# Fitting a minibinder to a lipocalin-like sheet

A lysine projects from a strand of the target, a lipocalin-like domain-containing protein, offering a positive charge beside a patch of tyrosines, isoleucines and glycines. An 89-residue minibinder lies across this site. Every structure and binding outcome here is computed, and none comes from an experiment.

Target sequence: MKTTVTSFLLLLFASATLSSCESCGDITITEPTVEDTKWLVYGQNDTALFKITDGGTVDTLTYLRTGTYVQNVPGAGYSINDECIDKRDTQLTNIIEDKERKLPYMGTYILKKPDSLIVKIGVGSKVAWEIKNTDVPQPVQVNGDDYNAYVYTATPTADNDPKLVYFNKEYGFLRVELKNGKTLELIELKTKTTP

Starting binder: NILEEFSEEELKEVLDKAQFYIYLAMDKEEFKTEMRTFEFEYKEYRFIVKVKPGKIKLYVFDLDDDDDEDNADVYDAEIDDNGDLVLLN

The predicted pose of the binder on its target:
């Protein structure tokens, strides 16, 4: 089979002319503030250590941030057929995963719009909640310690689906109860130290 | 085609991760009306998940390839009645 060699010089000139076309004019990107990003909780190299209770068995496990990304999305009022999307919003997503890959993914998400911030959290591949501006943290206890946390519930359908979570901005996921009876309770969120 | 060579376990893992991003970012009404794009890596592959009102496409690239959609294997997908992301044949 013959190997086809493509000339880089021809590709460079074609790419340059294509990238110079007038698409939308000025593009406005709505970006989150530093304060907005605190809702994501988990930084690079952060580890969350949980106590897991499963029936009579008590153990520990570690979640690590395995993914984060920033992406522009179309602003309000655009449709799939619009040729020019010149107002764009910014979404940011974190995923934390059980180091041993036995328990569900967890995630934090923000979407920054011109006049609002959407905050969402999720456990497993099917269950998520929006933290609304009108939601109020409740006093809760986790591992004998007191916290103020948002409390969310779901009606789980699969064994590893969540039925209850506690979450706050300072520590992230504080408690996760699964349909199968397993309960995760935060022991410690280790953040990297600054020099 | 890349996903046709995945094991059943590998395919489940990547569909579960794609599904995680969709459910995290979008409620049922947003899925019907909004556009979103997500990406993640799995082994030597890169995935781009594009949601257009009620429709899902997966773009799968070998990490050695350009990020051009023309170089991707493209798969149609949907959320089934059980709430699971499945590939359409």
């Amino acid at each position: 089979m013959k190997t086809t060699v493509t000339s880089f010089l021809l590709l460079l000139f074609a790419s340059a002319t294509l990238s110079s076309c007038e698409s939308c004019g000025d593009i406005t990107i709505t970006e989150p503030t530093v304060e907005d990003t605190k809702w994501l909780v988990y930084g690079q190299n952060d580890t969350a250590l949980f106590k897991i209770t499963d029936g009579g068995t008590v153990d520990t496990l570690t979640y690590l941030r395995t993914g984060t990304y920033v992406q522009n999305v179309p602003g309000a009022g655009y449709s799939i057929n619009d040729e020019c999307i010149d107002k764009r919003d910014t979404q940011l997503t974190n995923i934390i995963e059980d180091k041993e890959r036995k328990l569900p993914y967890m995630g934090t998400y923000i979407l920054k719009k011109p006049d609002s911030l959407i905050v969402k959290i999720g456990v497993g591949s099917k269950v998520a909640w929006e933290i609304k501006n009108t939601d109020v943290p409740q006093p809760v206890q986790v591992n004998g310690d007191d916290y103020n946390a948002y409390v969310y519930t779901a009606t789980p359908t699969a064994d590893n689906d969540p039925k209850l979570v506690y979450f706050n901005k300072e520590y992230g996921f504080l408690r996760v109860e699964l349909k199968n009876g397993k309960t995760l309770e935060l022991i410690e969120l280790k953040t990297k130290t600054t020099p | 085609n890349i996903l046709e060579e995945f094991s059943e376990e590998e395919l489940k893992e990547v569909l579960d991760k794609a599904q995680f991003y969709i459910y995290l970012a979008m409620d049922k009404e947003e899925f019907k009306t909004e556009m979103r794009t997500f990406e993640f890596e799995y082994k030597e592959y890169r995935f781009i998940v594009k949601v257009k009102p009620g429709k899902i496409k997966l773009y799968v690239f070998d990490l050695d390839d350009d990020d051009d959609e023309d170089n991707a294997d493209v798969y149609d997908a949907e959320i089934d009645d059980n709430g699971d992301l499945v590939l359409l044949n």

Each design changes the baseline, the best binder so far, and is compared with it.

## The rim of the site

Problem. Q19N shortens binder Gln19, which hydrogen-bonds to target Ser125 and touches Lys126. F38Y adds a hydroxyl to binder Phe38, which grazes target Gln71 and Gln91. What follows?

Solution. Predicted binding is far weaker, and the binder cannot be placed reliably. This design cannot separate the effects of the two changes.

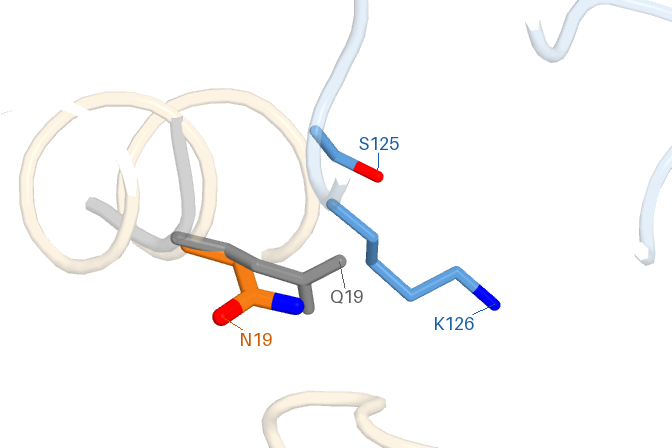
Q19N beside target Ser125 and Lys126, with the old side chain gray, the new one orange and target residues blue. The close-ups each come from a single predicted structure, whose polar contacts are dashed; the text counts only contacts that most of the models share.

Problem. Q19S and Y23E replace two binder residues resting on target Ser125 and Lys126, while R36I replaces an arginine skimming target Val73, Gln91, Tyr109 and Leu111. How does this combination fare?

Solution. It is far less likely to bind, by the model. No dependable complex emerges, so no single change can be blamed.

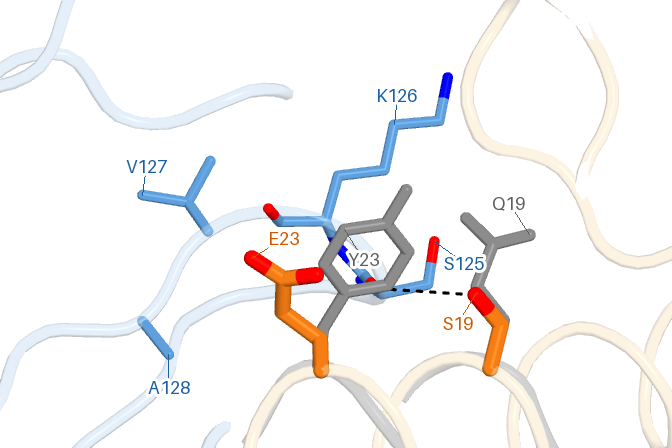
Y23E and Q19S near target Ser125 through Ala128.

Problem. M35E puts an acid in place of binder Met35, a loop residue lying against target Pro74, Ser79 and Ile80. Does charge suit this spot?

Solution. Predicted affinity is much lower, with no convincing placement. The target's proline and isoleucine probably offer a carboxylate little compensation for shedding its water.

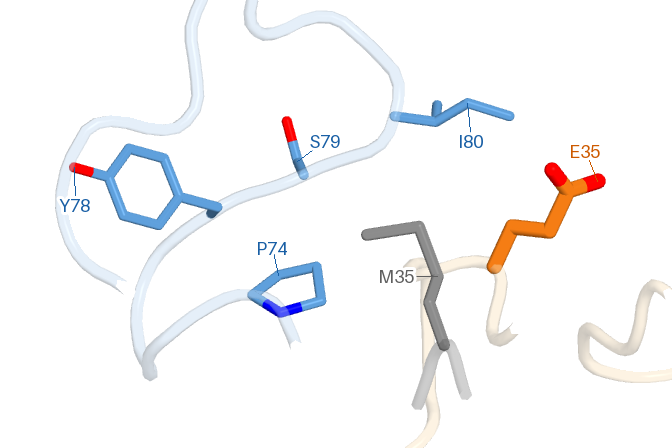
M35E among target Pro74, Tyr78, Ser79 and Ile80.

Problem. E30Y replaces binder Glu30, the salt-bridge partner of target Lys120. D16I and F38W alter light contacts, with target Tyr105 and Ser125 and with Gln71 and Gln91 respectively. What do these less polar side chains do?

Solution. The design is predicted to bind worse. All three new residues merely graze the target, and the salt bridge disappears. That loss may contribute, although it is not tested alone.

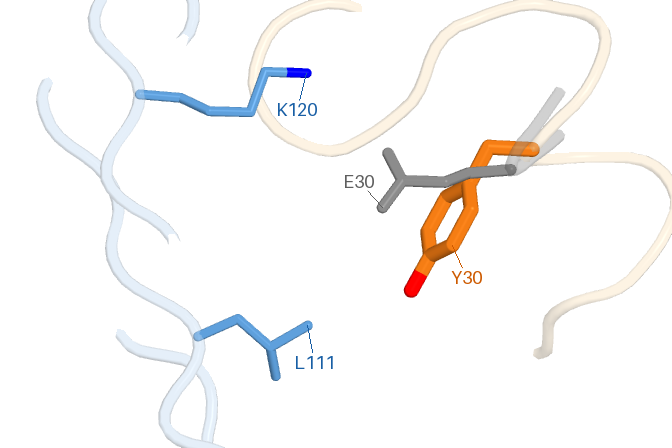
E30Y near target Leu111 and Lys120.

Problem. M26K replaces binder Met26, which brushes target Lys120, and D84L replaces binder Asp84, which pairs with target Lys126. How does the shift in charge play out?

Solution. Predicted binding is much weaker, and the binder's position is uncertain. Adding a positive charge near one target lysine and removing an acid from another could both be costly.

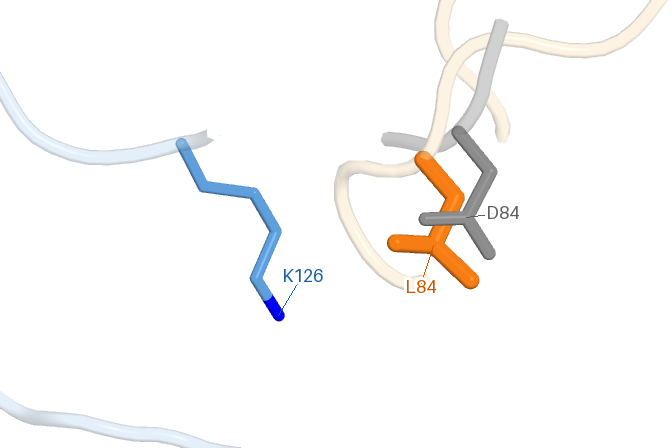
D84L beside target Lys126.

Problem. M26H alone puts a histidine at that same glancing contact with target Lys120. Does it matter?

Solution. The design is predicted to bind far worse. Binder His26 still only brushes the lysine, which explains little. Farther away, binder Met35 loses target Pro74 and Ser79, and binder Thr37 loses its backbone hydrogen bond to target Gln91. Perhaps the methionine at position 26 supports the binder's own shape.

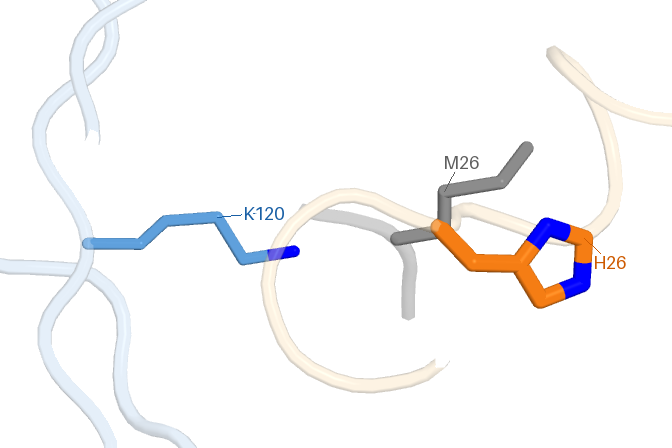
M26H beside target Lys120.

## Along the binder's first helix

Problem. Binder Lys17 forms a salt bridge with target Glu97 and leans on Tyr105, but lies near the like charge of target Arg101. What does K17I do?

Solution. Predicted affinity is far lower. Binder Ile17 keeps the tyrosine contact but cannot pair with the acid. A long, charged side chain apparently suits this polar edge despite the nearby arginine.

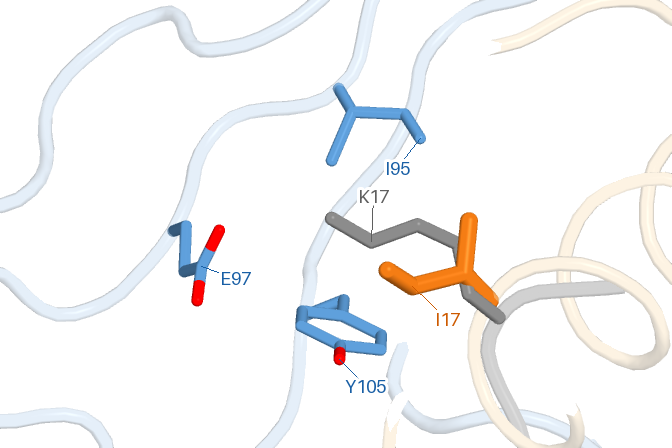
K17I with target Ile95, Glu97 and Tyr105.

Problem. F20I replaces binder Phe20, which covers target Ile95, Tyr105, Met106, Gly107 and Ser125. D84E lengthens the acid paired with target Lys126. What comes of keeping the chemistry but altering the shapes?

Solution. By the model, this design is much less likely to bind, and it has no trustworthy placement. Glycine leaves room on the sheet that a flat ring may fill better than isoleucine, though D84E could also contribute.

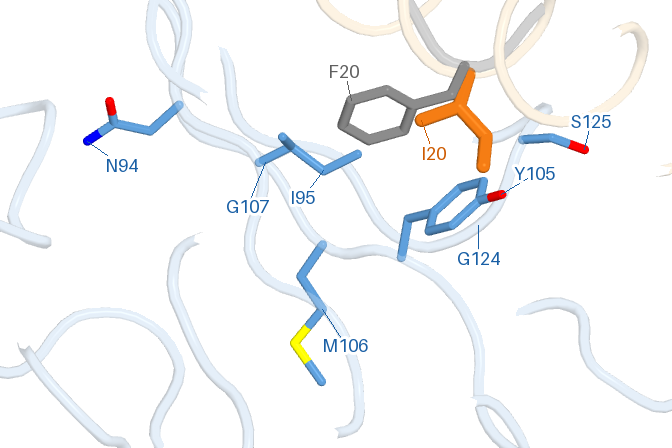
F20I, laid onto the earlier design's pose, near target Ile95, Tyr105, Met106, Gly107 and Ser125.

Problem. Y23T exchanges the ring of binder Tyr23, resting on target Ser125 and Lys126, for a small side chain with a hydroxyl. Which does this target loop prefer?

Solution. Predicted binding is stronger, and Y23T enters the baseline. Binder Thr23 keeps both contacts, reaches target Val127 and hydrogen-bonds to the Ser125 backbone. Binder Asp16 gains a hydrogen bond to that serine, while binder Gln19 and Asn82 lose theirs to the loop. The shorter side chain probably sets its hydroxyl at a better distance.

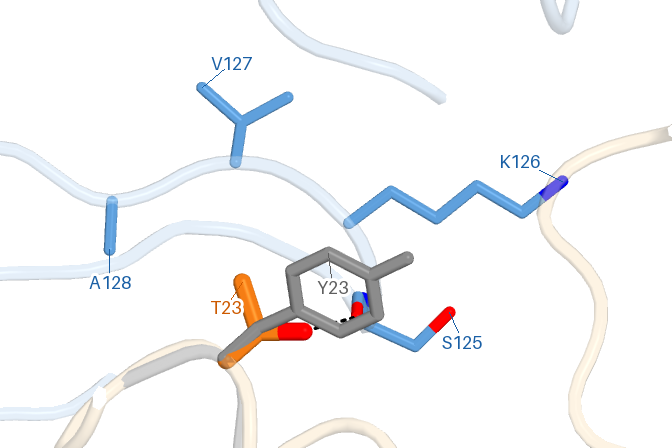
Y23T against target Ser125 through Ala128.

Problem. K17P replaces the binder lysine that meets target Glu97 and Tyr105, and D84E extends the acid facing target Lys126. How does the new baseline respond?

Solution. Predicted affinity is much lower. Binder Glu84 keeps its salt bridge, but Pro17 retains only the tyrosine contact, and binder Asp16 loses its hydrogen bond. Proline lacks a backbone amide hydrogen and may disturb the helix.

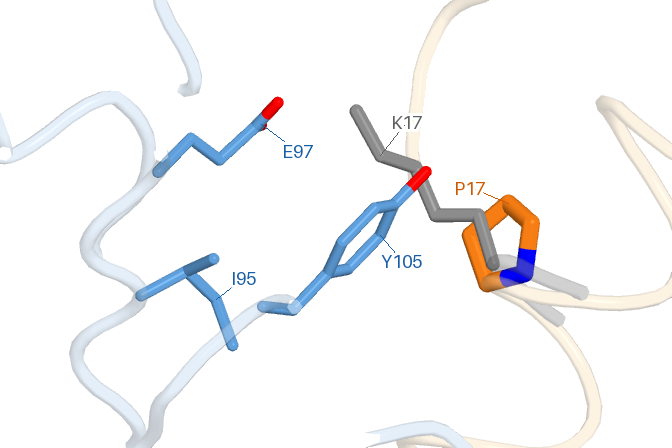
K17P with target Ile95, Glu97 and Tyr105.

## Around the binder's first strand

Problem. E39P places a proline at binder Glu39, which touches target Tyr69. D67F changes a binder loop residue with no lasting target contact. What is the effect?

Solution. The design is predicted to bind better, and both changes carry forward. Binder Pro39 meets target Tyr69 and Gln71, and binder Arg36 settles against target Val73. Binder Phe67 makes no steady contact, so the added packing is a plausible explanation, but neither change is isolated.

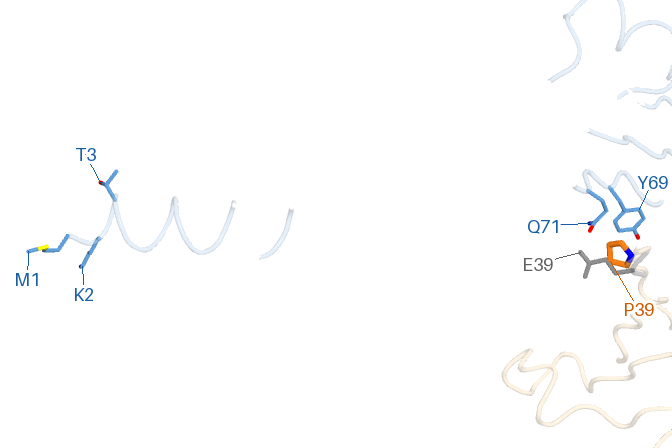
E39P beside target Tyr69 and Gln71.

Problem. Binder Phe38 now rests on target Gln91. What does F38Y do by itself?

Solution. Predicted binding is far weaker. Binder Tyr38 only grazes the glutamine, and the backbone hydrogen bond of binder Thr37 moves from target Gln91 to Gln71. Binder Ala25 and Glu30 lose their bonds to target Lys120, although binder Leu24 gains one. The extra hydroxyl seems to shift how the binder sits.

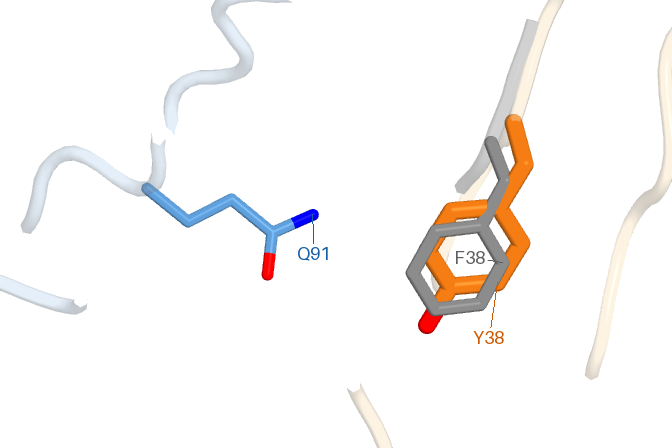
F38Y beside target Gln91.

Problem. D16V replaces the binder acid hydrogen-bonded to target Ser125, F40L a ring skimming target Tyr69, and D84S the acid paired with target Lys126. Where does the balance fall?

Solution. The design is less likely to bind, by the model. Binder Val16 trades its hydrogen bond for contact with target Tyr105, binder Leu40 stays marginal, and binder Ser84 hydrogen-bonds to the lysine. The new packing may not repay the lost polar interactions.

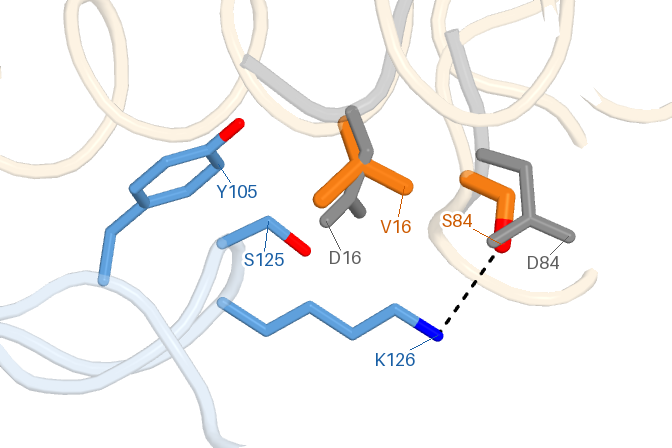
D16V and D84S with target Tyr105, Ser125 and Lys126.

## Where helix meets sheet

Problem. Y21F removes the hydroxyl from binder Tyr21, which lies on target Tyr69, Thr93 and Ile95. Q19N shortens a residue touching target Ser125, and D84N neutralizes the partner of target Lys126. What results?

Solution. Predicted affinity is higher, and all three join the baseline. Binder Phe21 and Asn19 keep the same neighbors, while Asn84 replaces the salt bridge with a hydrogen bond. A plain ring may be easier to bury, but the contacts do not explain the gain.

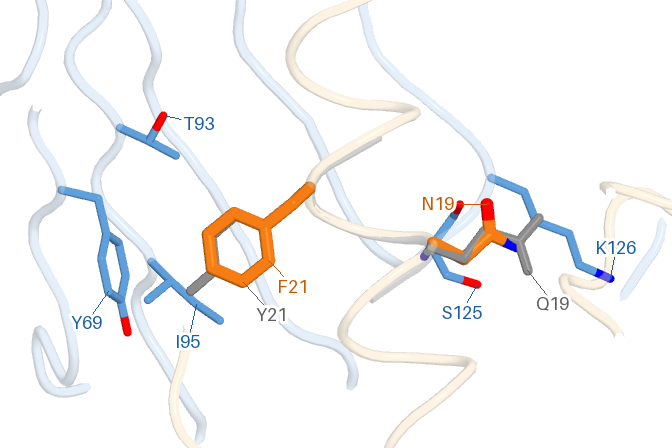
Y21F and Q19N with target Tyr69, Thr93, Ile95, Ser125 and Lys126.

Problem. F21I puts a branched side chain where binder Phe21 spans target Tyr69, Thr93 and Ile95. E13L replaces a binder acid that brushes target Tyr105. How does this pair compare?

Solution. It is predicted to bind worse. Binder Ile21 reaches only target Ile95, binder Leu13 stays peripheral, and binder Glu41 and Asn84 lose their hydrogen bonds. The ring's lost reach is a likely cause.

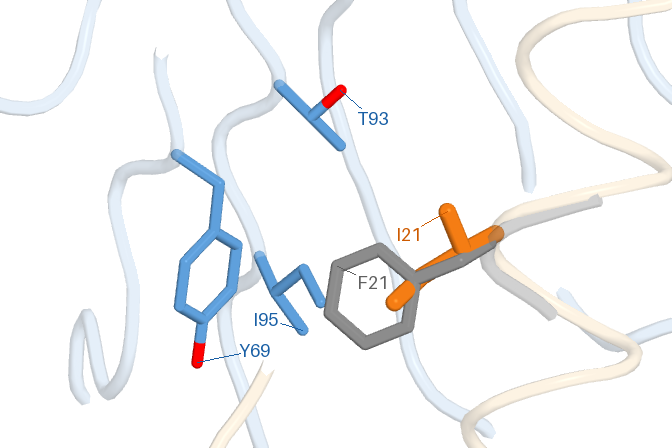
F21I facing target Tyr69, Thr93 and Ile95.

Problem. Binder Ala25 sits against target Tyr109, and its backbone hydrogen-bonds to target Lys120. What does the large ring of A25W bring?

Solution. The design is far less likely to bind, by the model. Binder Trp25 hardly meets either residue, and binder Glu30 loses its salt bridge. Tryptophan is probably too bulky to sit this close.

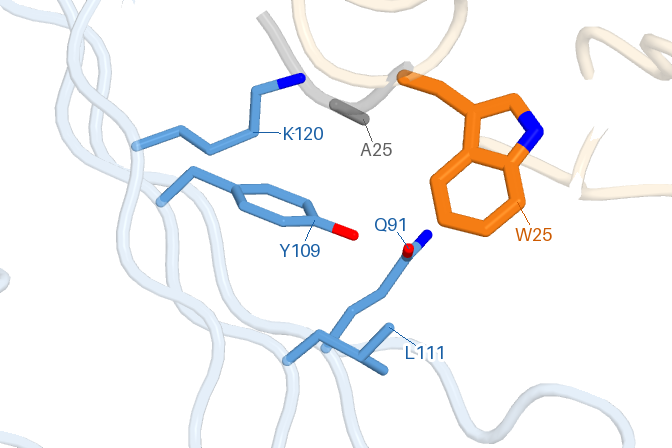
A25W near target Gln91, Tyr109, Leu111 and Lys120.

Problem. A25F puts a single ring in place of the same alanine, beside target Tyr109 and Lys120. How does this size fare?

Solution. Predicted binding is much weaker. Binder Phe25 contacts target Gln91, Thr93 and Tyr109, but its backbone bond is gone, and binder Phe21, Leu24 and Met35 each lose some packing. Both rings seem to displace their neighbors.

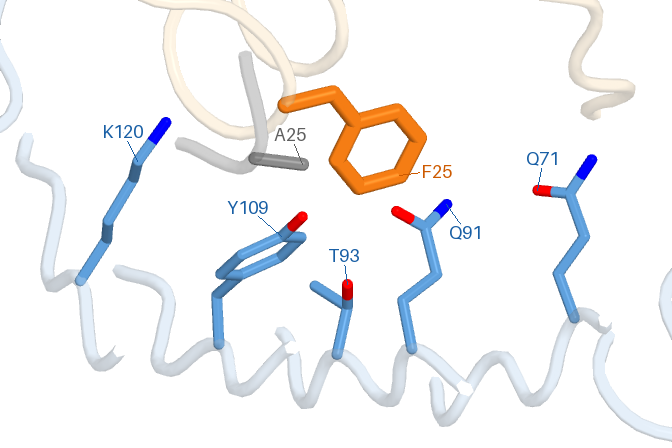
A25F near target Gln91, Thr93, Tyr109 and Lys120.

## The interface as a whole

The best design carries Q19N, Y21F, Y23T, E39P, D67F and D84N. It is predicted to bind far better than the starting binder, with a confidently modelled interface.

Final binder: NILEEFSEEELKEVLDKANFFITLAMDKEEFKTEMRTFPFEYKEYRFIVKVKPGKIKLYVFDLDDDFDEDNADVYDAEIDDNGNLVLLN

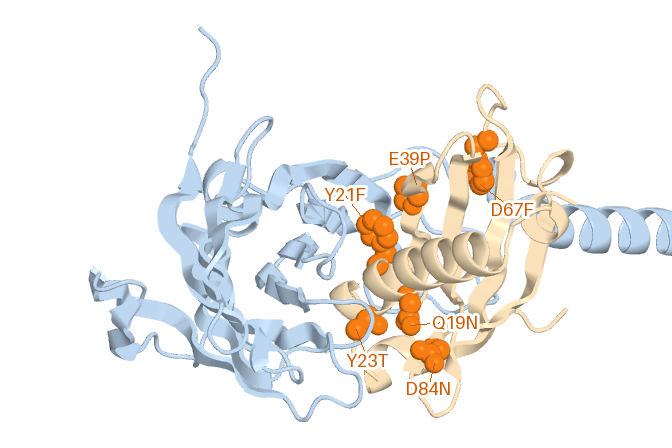
The final complex, with the target pale blue, the binder pale orange and side chains that differ from the start as orange spheres.

The predictions favor a binder helix that lays Phe20, Phe21 and Leu24 on the target's sheet, with a small Ala25 beside them and Thr23 bonding to the backbone of target Ser125. Around this core, they favor binder Lys17 at the polar edge, Glu30 opposite target Lys120, and nonpolar Met35 against target Pro74 and Ile80. Polar residues at binder positions 16 and 84 and proline at 39 also appear suitable, though that evidence comes from combined changes.

On the binder, the predictions argue against rings at 25, an acid at 35, a hydroxyl on Phe38, replacing Lys17 or Met26 and, less certainly, trading the rings at 20 and 21 for isoleucine.